User: How can a small protein grip a site that combines an exposed strand edge, which needs hydrogen-bond partners, with a greasy helical face bordered by charges? The target is a BFN domain-containing protein from Thermomicrobium.

Target: MSDLVPIVVQGISWSQQHGQPLVLLRGLGTDCWFAVSADVEEARAFSSCTCTAERTRRRLARLASQLLRVAGGEIEQIVLRVDGEQILRAHLLVRSSTGTTTVETFGLDALVLAAELGIMPVMRWQELAALAASSQRAENASDETATELPPAIQRLLAELEERGFGTDDS

Starting minibinder: SRERKERILEAFRRELQEWLRENGKDVEVDFEYYENPGGEPLVLFFLDGDDIDGEIVRIAHNLTYRLERIFRAQ

Here is the predicted structure of the unmutated complex.
Amino acid sequence: MSDLVPIVVQGISWSQQHGQPLVLLRGLGTDCWFAVSADVEEARAFSSCTCTAERTRRRLARLASQLLRVAGGEIEQIVLRVDGEQILRAHLLVRSSTGTTTVETFGLDALVLAAELGIMPVMRWQELAALAASSQRAENASDETATELPPAIQRLLAELEERGFGTDDS
Amino acid sequence: SRERKERILEAFRRELQEWLRENGKDVEVDFEYYENPGGEPLVLFFLDGDDIDGEIVRIAHNLTYRLERIFRAQ
Repeated sequence: MSDLVPIVVQGISWSQQHGQPLVLLRGLGTDCWFAVSADVEEARAFSSCTCTAERTRRRLARLASQLLRVAGGEIEQIVLRVDGEQILRAHLLVRSSTGTTTVETFGLDALVLAAELGIMPVMRWQELAALAASSQRAENASDETATELPPAIQRLLAELEERGFGTDDS
Repeated sequence: SRERKERILEAFRRELQEWLRENGKDVEVDFEYYENPGGEPLVLFFLDGDDIDGEIVRIAHNLTYRLERIFRAQ
């Protein structure tokens, strides 16, 4: 059984009443997801928005990758985990001419770096499953009333599945 | 094609945005299409506003997940 599952960012939500954005993460090919808290600048780094704060984080990630490359190093793997304080952490497995080293950092920074490098971060399946179960247990207190999509959206999905929406793509 | 998928996403963004407005929810919604390094289609949602709750997050998640599966099948 594969122990590592690729992780994608599924969504971002800003709840100003709680003061902290949430970044939702999901295992690729699974319906397992969990959320971590982020500050506004961390969350904005995942959008295609061109605001100055986002550019700064992406520029720093790009500079870091350039410096690593000049030093002859390469990030081979980015492994995510959530620590006991519910903070997303990352272990970067760095290969160089002198061997392999692990660099620890905040997971949201590692996600920006992963996006800049085109690398899929991963998480151990057992940890993802536990996070998803804990998260969904808190939200699924009444699973029989699972959220249905609004009727207009259901109609659009049905149309898309039958013929495609918008234009004939021939 | 990417352009067609983005037009499709805009249609769903508008419908969800209208549903939010009709239900008195002060929440802005956006979607973004991208592909992972393996070429698999992915859809990212953005929610911004004071009225975000678990139902709205589940709707956004369920919709984007279903759209990913539809795009993958096409």

Model: The starting design pairs its second strand with target Gln10, Ile12 and Trp14, while its two helices meet the face around target Ile153 and Leu157. All structures and binding effects here are computed, not measured.

User: What does p.Phe12Trp + p.Glu15Asp do? In the binder's first helix, Phe12 lies against target Ile153, Leu156, Leu157 and Leu160, while Glu15 only grazes that helix.

Model: The pair is predicted to destabilize the complex greatly. Asp15 meets target Leu156, but Trp12 and binder Leu16 lose Ile153, and binder Ile8 loses Leu160. The larger ring may unseat the helix, though either mutation could be responsible.

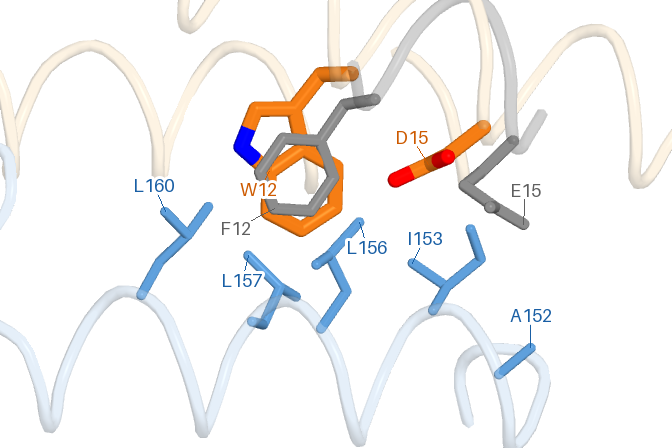
Binder p.Phe12Trp + p.Glu15Asp beside target Ile153, Leu156, Leu157 and Leu160, with old side chains gray, new ones orange and target residues blue. Each close-up shows one of several predicted models, with close polar atoms joined by dashes; the text follows the consensus of the predictions, so the two can differ.

User: And p.Glu32Asp, in the first strand, where Glu32 rests on target Ser48?

Model: The ranking hardly moves, so the start remains the running best. Asp32 still reaches Ser48, suggesting that the shorter acid suffices.

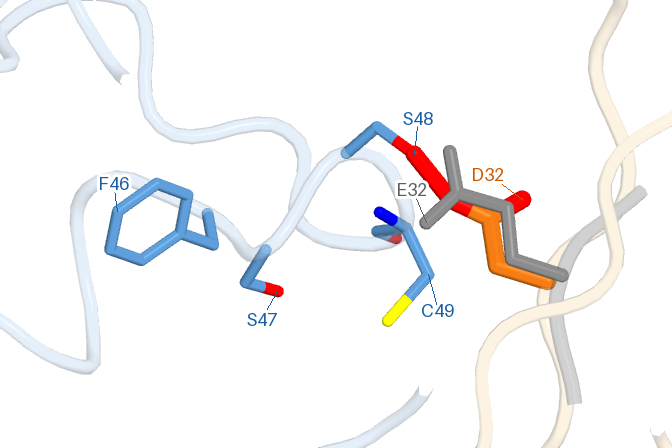
Binder p.Glu32Asp near target Ser47 and Ser48.

User: What about p.Ala11Val + p.Leu47His? Ala11 brushes target Leu156; Leu47, in the second strand, touches Ser13 and pairs its backbone with Ile12 and Trp14.

Model: This candidate ranks far lower. Val11 remains peripheral. His47 hydrogen-bonds to target Ser13, but its backbone pairing disappears, as does binder Phe45's packing. Disturbed strand pairing is a plausible cause, although neither mutation is tested alone.

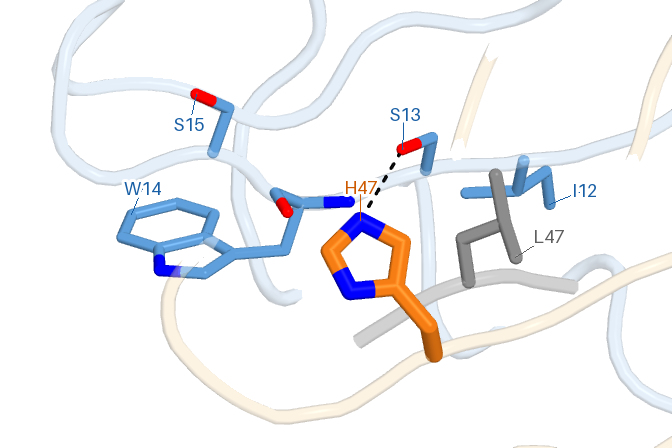
Binder p.Leu47His beside target Ile12, Ser13 and Trp14.

User: How does p.Leu16Tyr + p.Glu32Asp fare? Leu16, in the first helix, contacts target Ile153, and Glu32 contacts Ser48.

Model: It ranks about level with the start and is not kept. Tyr16 retains Ile153, so there seems to be room for a ring, while Asp32 only skims Ser48.

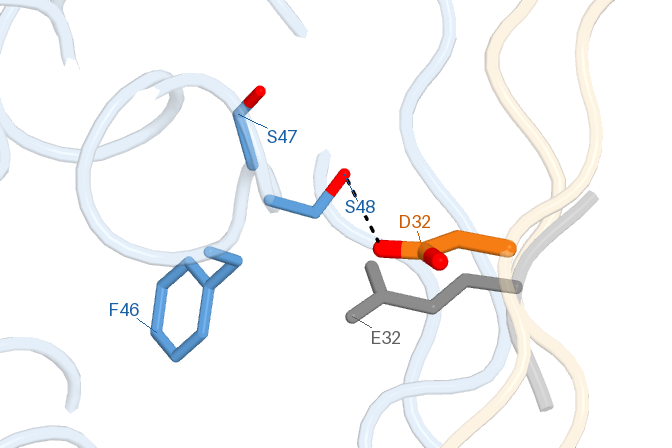
Binder p.Glu32Asp near target Phe46, Ser47 and Ser48.

User: What of p.Leu44Arg? This second-strand leucine lies across target Val9, Gln10 and Gly11.

Model: It is predicted to stabilize the complex and becomes the running best. Arg44 still touches Val9 and Gln10, and adds a hydrogen bond to Val9's backbone. Arginine probably suits this edge because its long stem can pack while its tip donates to an exposed carbonyl.

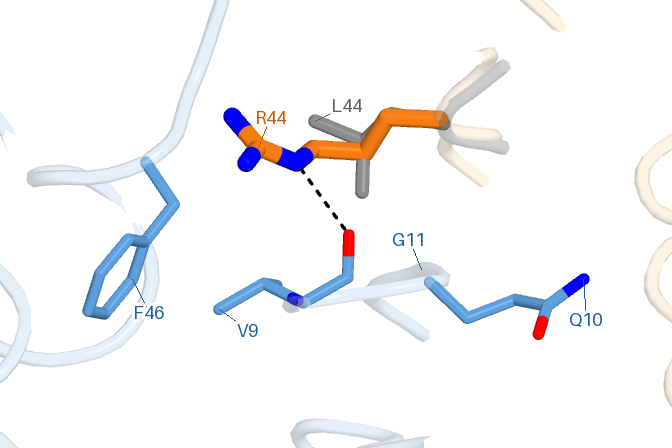
Binder p.Leu44Arg beside target Val9, Gln10 and Gly11.

User: And p.Ile70Met, in the second helix, where Ile70 meets target Leu160 and Glu161?

Model: There is no appreciable predicted change, and Ile70 stays. Methionine also reaches target Leu157, while binder Arg44 loses its touch on Gln10. Either hydrophobic side chain appears adequate.

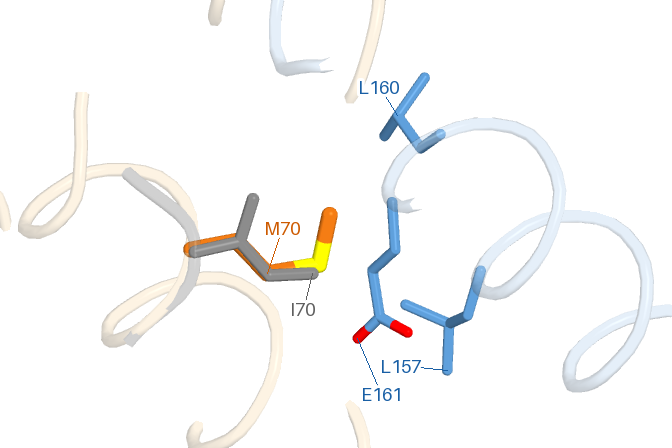
Binder p.Ile70Met against target Leu157, Leu160 and Glu161.

User: What happens with p.His61Ile + p.Tyr65Met in that helix? His61 hydrogen-bonds to target Gln10 and Trp33; Tyr65 rests on Arg26, Thr30 and Asp31.

Model: The candidate ranks higher, and both mutations join Arg44 in the running best. Ile61 nestles against target Leu24 and Trp33, Met65 keeps Arg26 and Asp31, and binder Thr64 regains a hydrogen bond to Gln10. Nonpolar packing may suit this patch better than histidine's polar contacts, but the credit belongs to the pair.

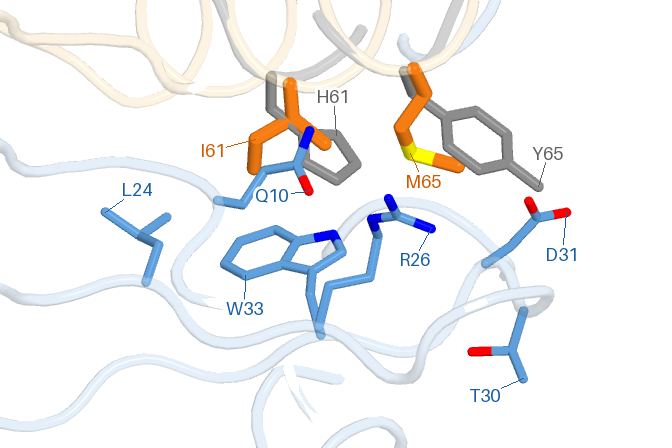
Binder p.His61Ile + p.Tyr65Met among target Gln10, Leu24, Arg26, Asp31 and Trp33.

User: How about p.Arg44Tyr + p.Asp48Asn, both in the second strand? Arg44 bonds to target Val9's backbone, and Asp48 leans on Trp14.

Model: Together they are predicted to destabilize the complex. Tyr44 touches more of the target and bonds to its Phe46 backbone, but gives up the Val9 bond; Asn48 scarcely reaches Trp14. Either loss might outweigh the added packing.

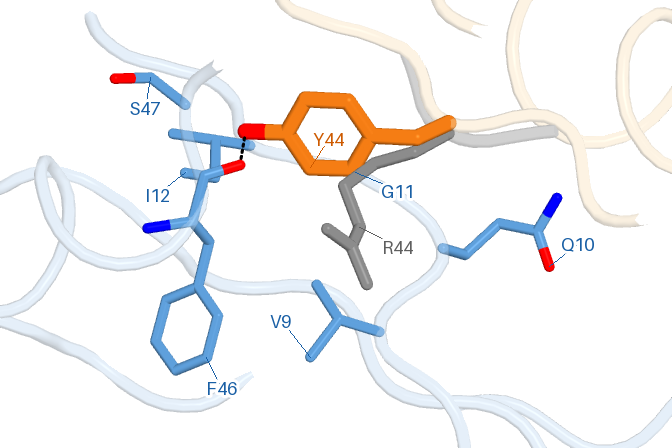
Binder p.Arg44Tyr near target Val9, Ile12, Phe46 and Ser47.

User: What does p.Leu63Asp do? Leu63, in the second helix, sits against target Ile153 and Leu157.

Model: The ranking falls sharply. Asp63 leaves both, merely grazing target Glu148 and Leu149, and binder Phe12 and Leu16 shed contacts too. Burying a carboxylate among hydrocarbons is costly, which likely explains the disruption.

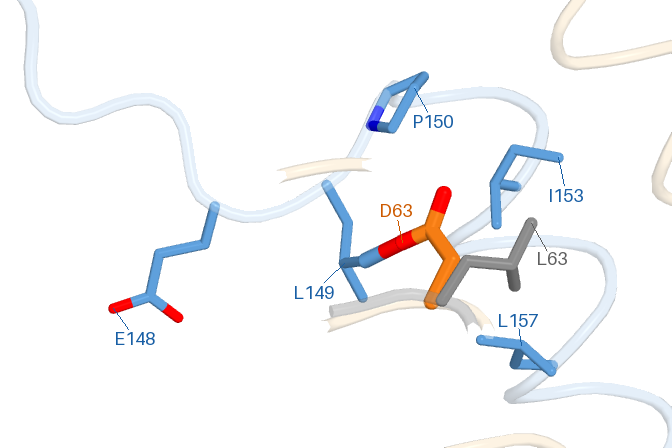
Binder p.Leu63Asp near target Glu148, Leu149, Ile153 and Leu157.

User: And p.Phe46Ser? This second-strand ring contacts target Ile12, Phe46 and Ser47.

Model: The predicted effect is negligible, and the running best stands. Ser46 hydrogen-bonds to target Trp14, and binder Arg4, Tyr34 and Arg44 gain bonds to the target backbone, perhaps offsetting the lost packing.

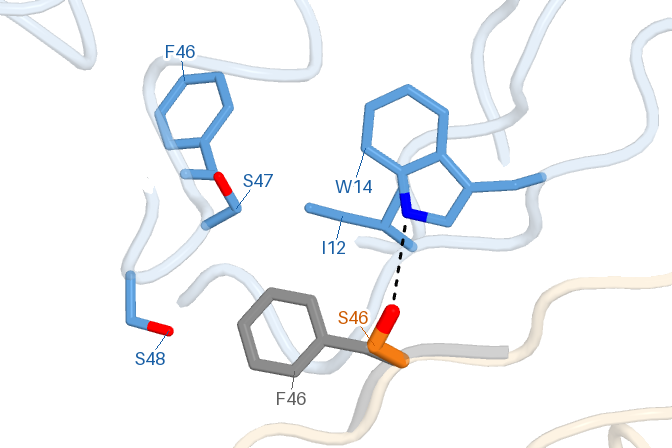
Binder p.Phe46Ser beside target Ile12, Trp14, Phe46 and Ser47.

User: What about p.Ile59Val + p.Arg72Tyr in the second helix? Ile59 covers target Leu149 and Pro150; Arg72 just brushes Leu28.

Model: The pair ranks much the same and is set aside. Val59 keeps only Pro150, and Tyr72 finds no lasting partner, so the lost contacts seem to matter little.

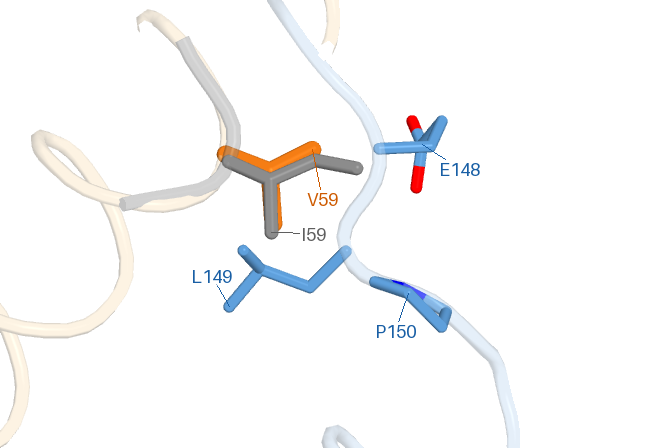
Binder p.Ile59Val near target Leu149 and Pro150.

User: How does p.Ser1Leu + p.Met65His compare? Terminal Ser1 grazes target Ser170, and Met65 lies on Arg26 and Asp31.

Model: It ranks lower than the running best. Leu1 makes no consistent contact, while His65 hydrogen-bonds to Asp31 but leaves Arg26. Packing along that arginine may matter, though Leu1's share is unknown.

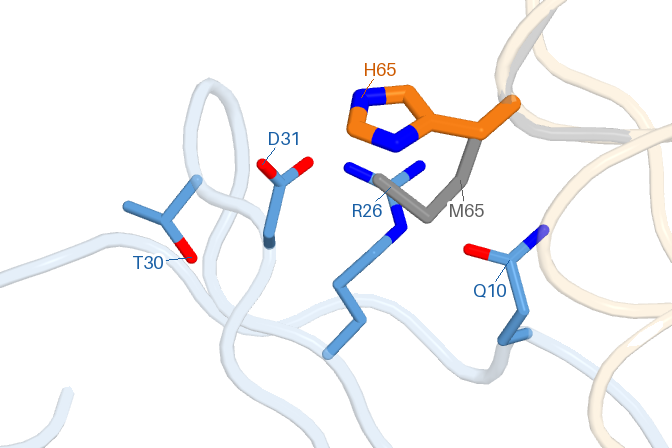
Binder p.Met65His near target Arg26 and Asp31.

User: What of p.Phe46Glu + p.Leu67Ile? Binder Phe46 meets target Ile12, Phe46 and Ser47; Leu67, in the second helix, skims Leu157 and Leu160.

Model: Predicted stability is essentially unchanged, so neither is kept. Glu46 hydrogen-bonds to target Trp14 and Ser47, and Ile67 only brushes Leu157. As with serine, polar bonds apparently can substitute for the ring.

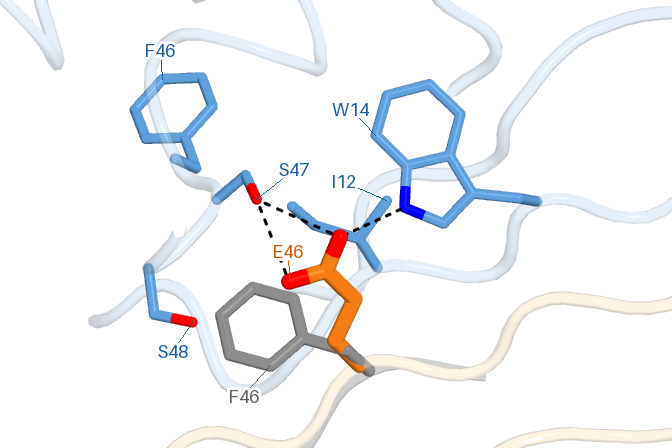
Binder p.Phe46Glu beside target Trp14, Phe46 and Ser47.

User: And p.Asn36Met + p.Met65Tyr? Asn36, in the first strand, touches target Met120; Met65 touches Arg26 and Asp31.

Model: This candidate roughly ties with the running best, which stays. Met36 adds target Val8 and Leu28, and Tyr65 holds Arg26. That hints that Ile61 drove the earlier gain, although Met36 could be masking a cost from tyrosine.

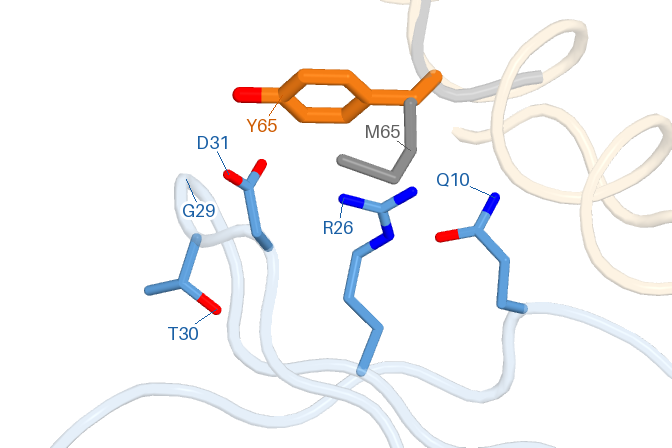
Binder p.Met65Tyr near target Arg26, Thr30 and Asp31.

User: What does p.Arg44Pro do, given Arg44's packing and hydrogen bond with target Val9?

Model: Proline is predicted to destabilize the complex. It makes only glancing contact with Val9 and Gln10, and binder Ile61 loses target Leu24. The likely reasons are that proline cannot donate a hydrogen bond and fits poorly within strands.

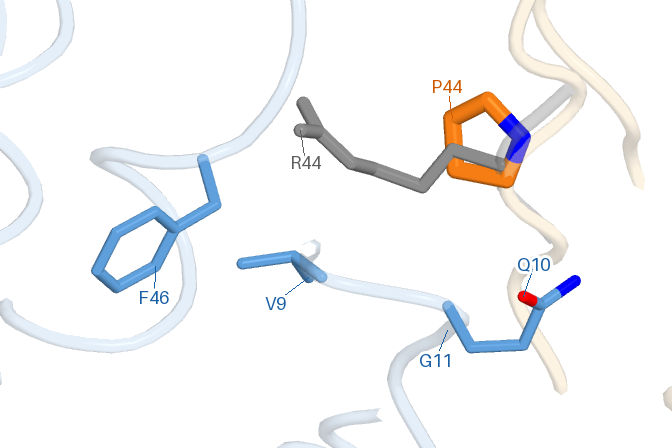
Binder p.Arg44Pro beside target Val9, Gln10 and Gly11.

User: Which design is best overall?

Model: The one carrying p.Leu44Arg + p.His61Ile + p.Tyr65Met, which ranks far higher than the start and has a confidently predicted interface.

Final sequence: SRERKERILEAFRRELQEWLRENGKDVEVDFEYYENPGGEPLVRFFLDGDDIDGEIVRIAINLTMRLERIFRAQ

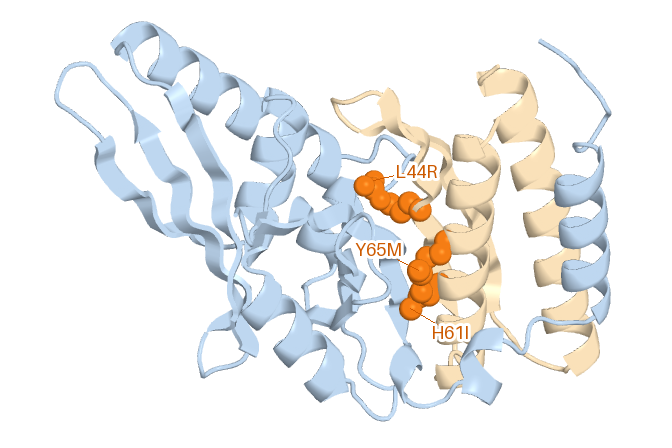
The final complex, with the target pale blue, the binder pale orange and side chains that differ from the start as orange spheres.

User: So what does this target want from a binder?

Model: The predictions favor a strand whose residues 45, 47 and 49 pair with target Gln10, Ile12 and Trp14, with arginine at 44 bonding to Val9's backbone. They favor hydrophobic side chains, notably binder Phe12 and Leu63, against the Ile153 and Leu157 face. Ile61 against target Leu24 and Trp33 is favored together with Met65 along Arg26, while binder Arg66 and Glu68 form modelled salt bridges with target Glu161 and Arg26. Binder positions 32, 46 and 70 tolerate the substitutions tried.

The predictions argue against aspartate at 63 and proline at 44. Trp12, His47, Tyr44 and His65 also look risky, though each appears only alongside another mutation.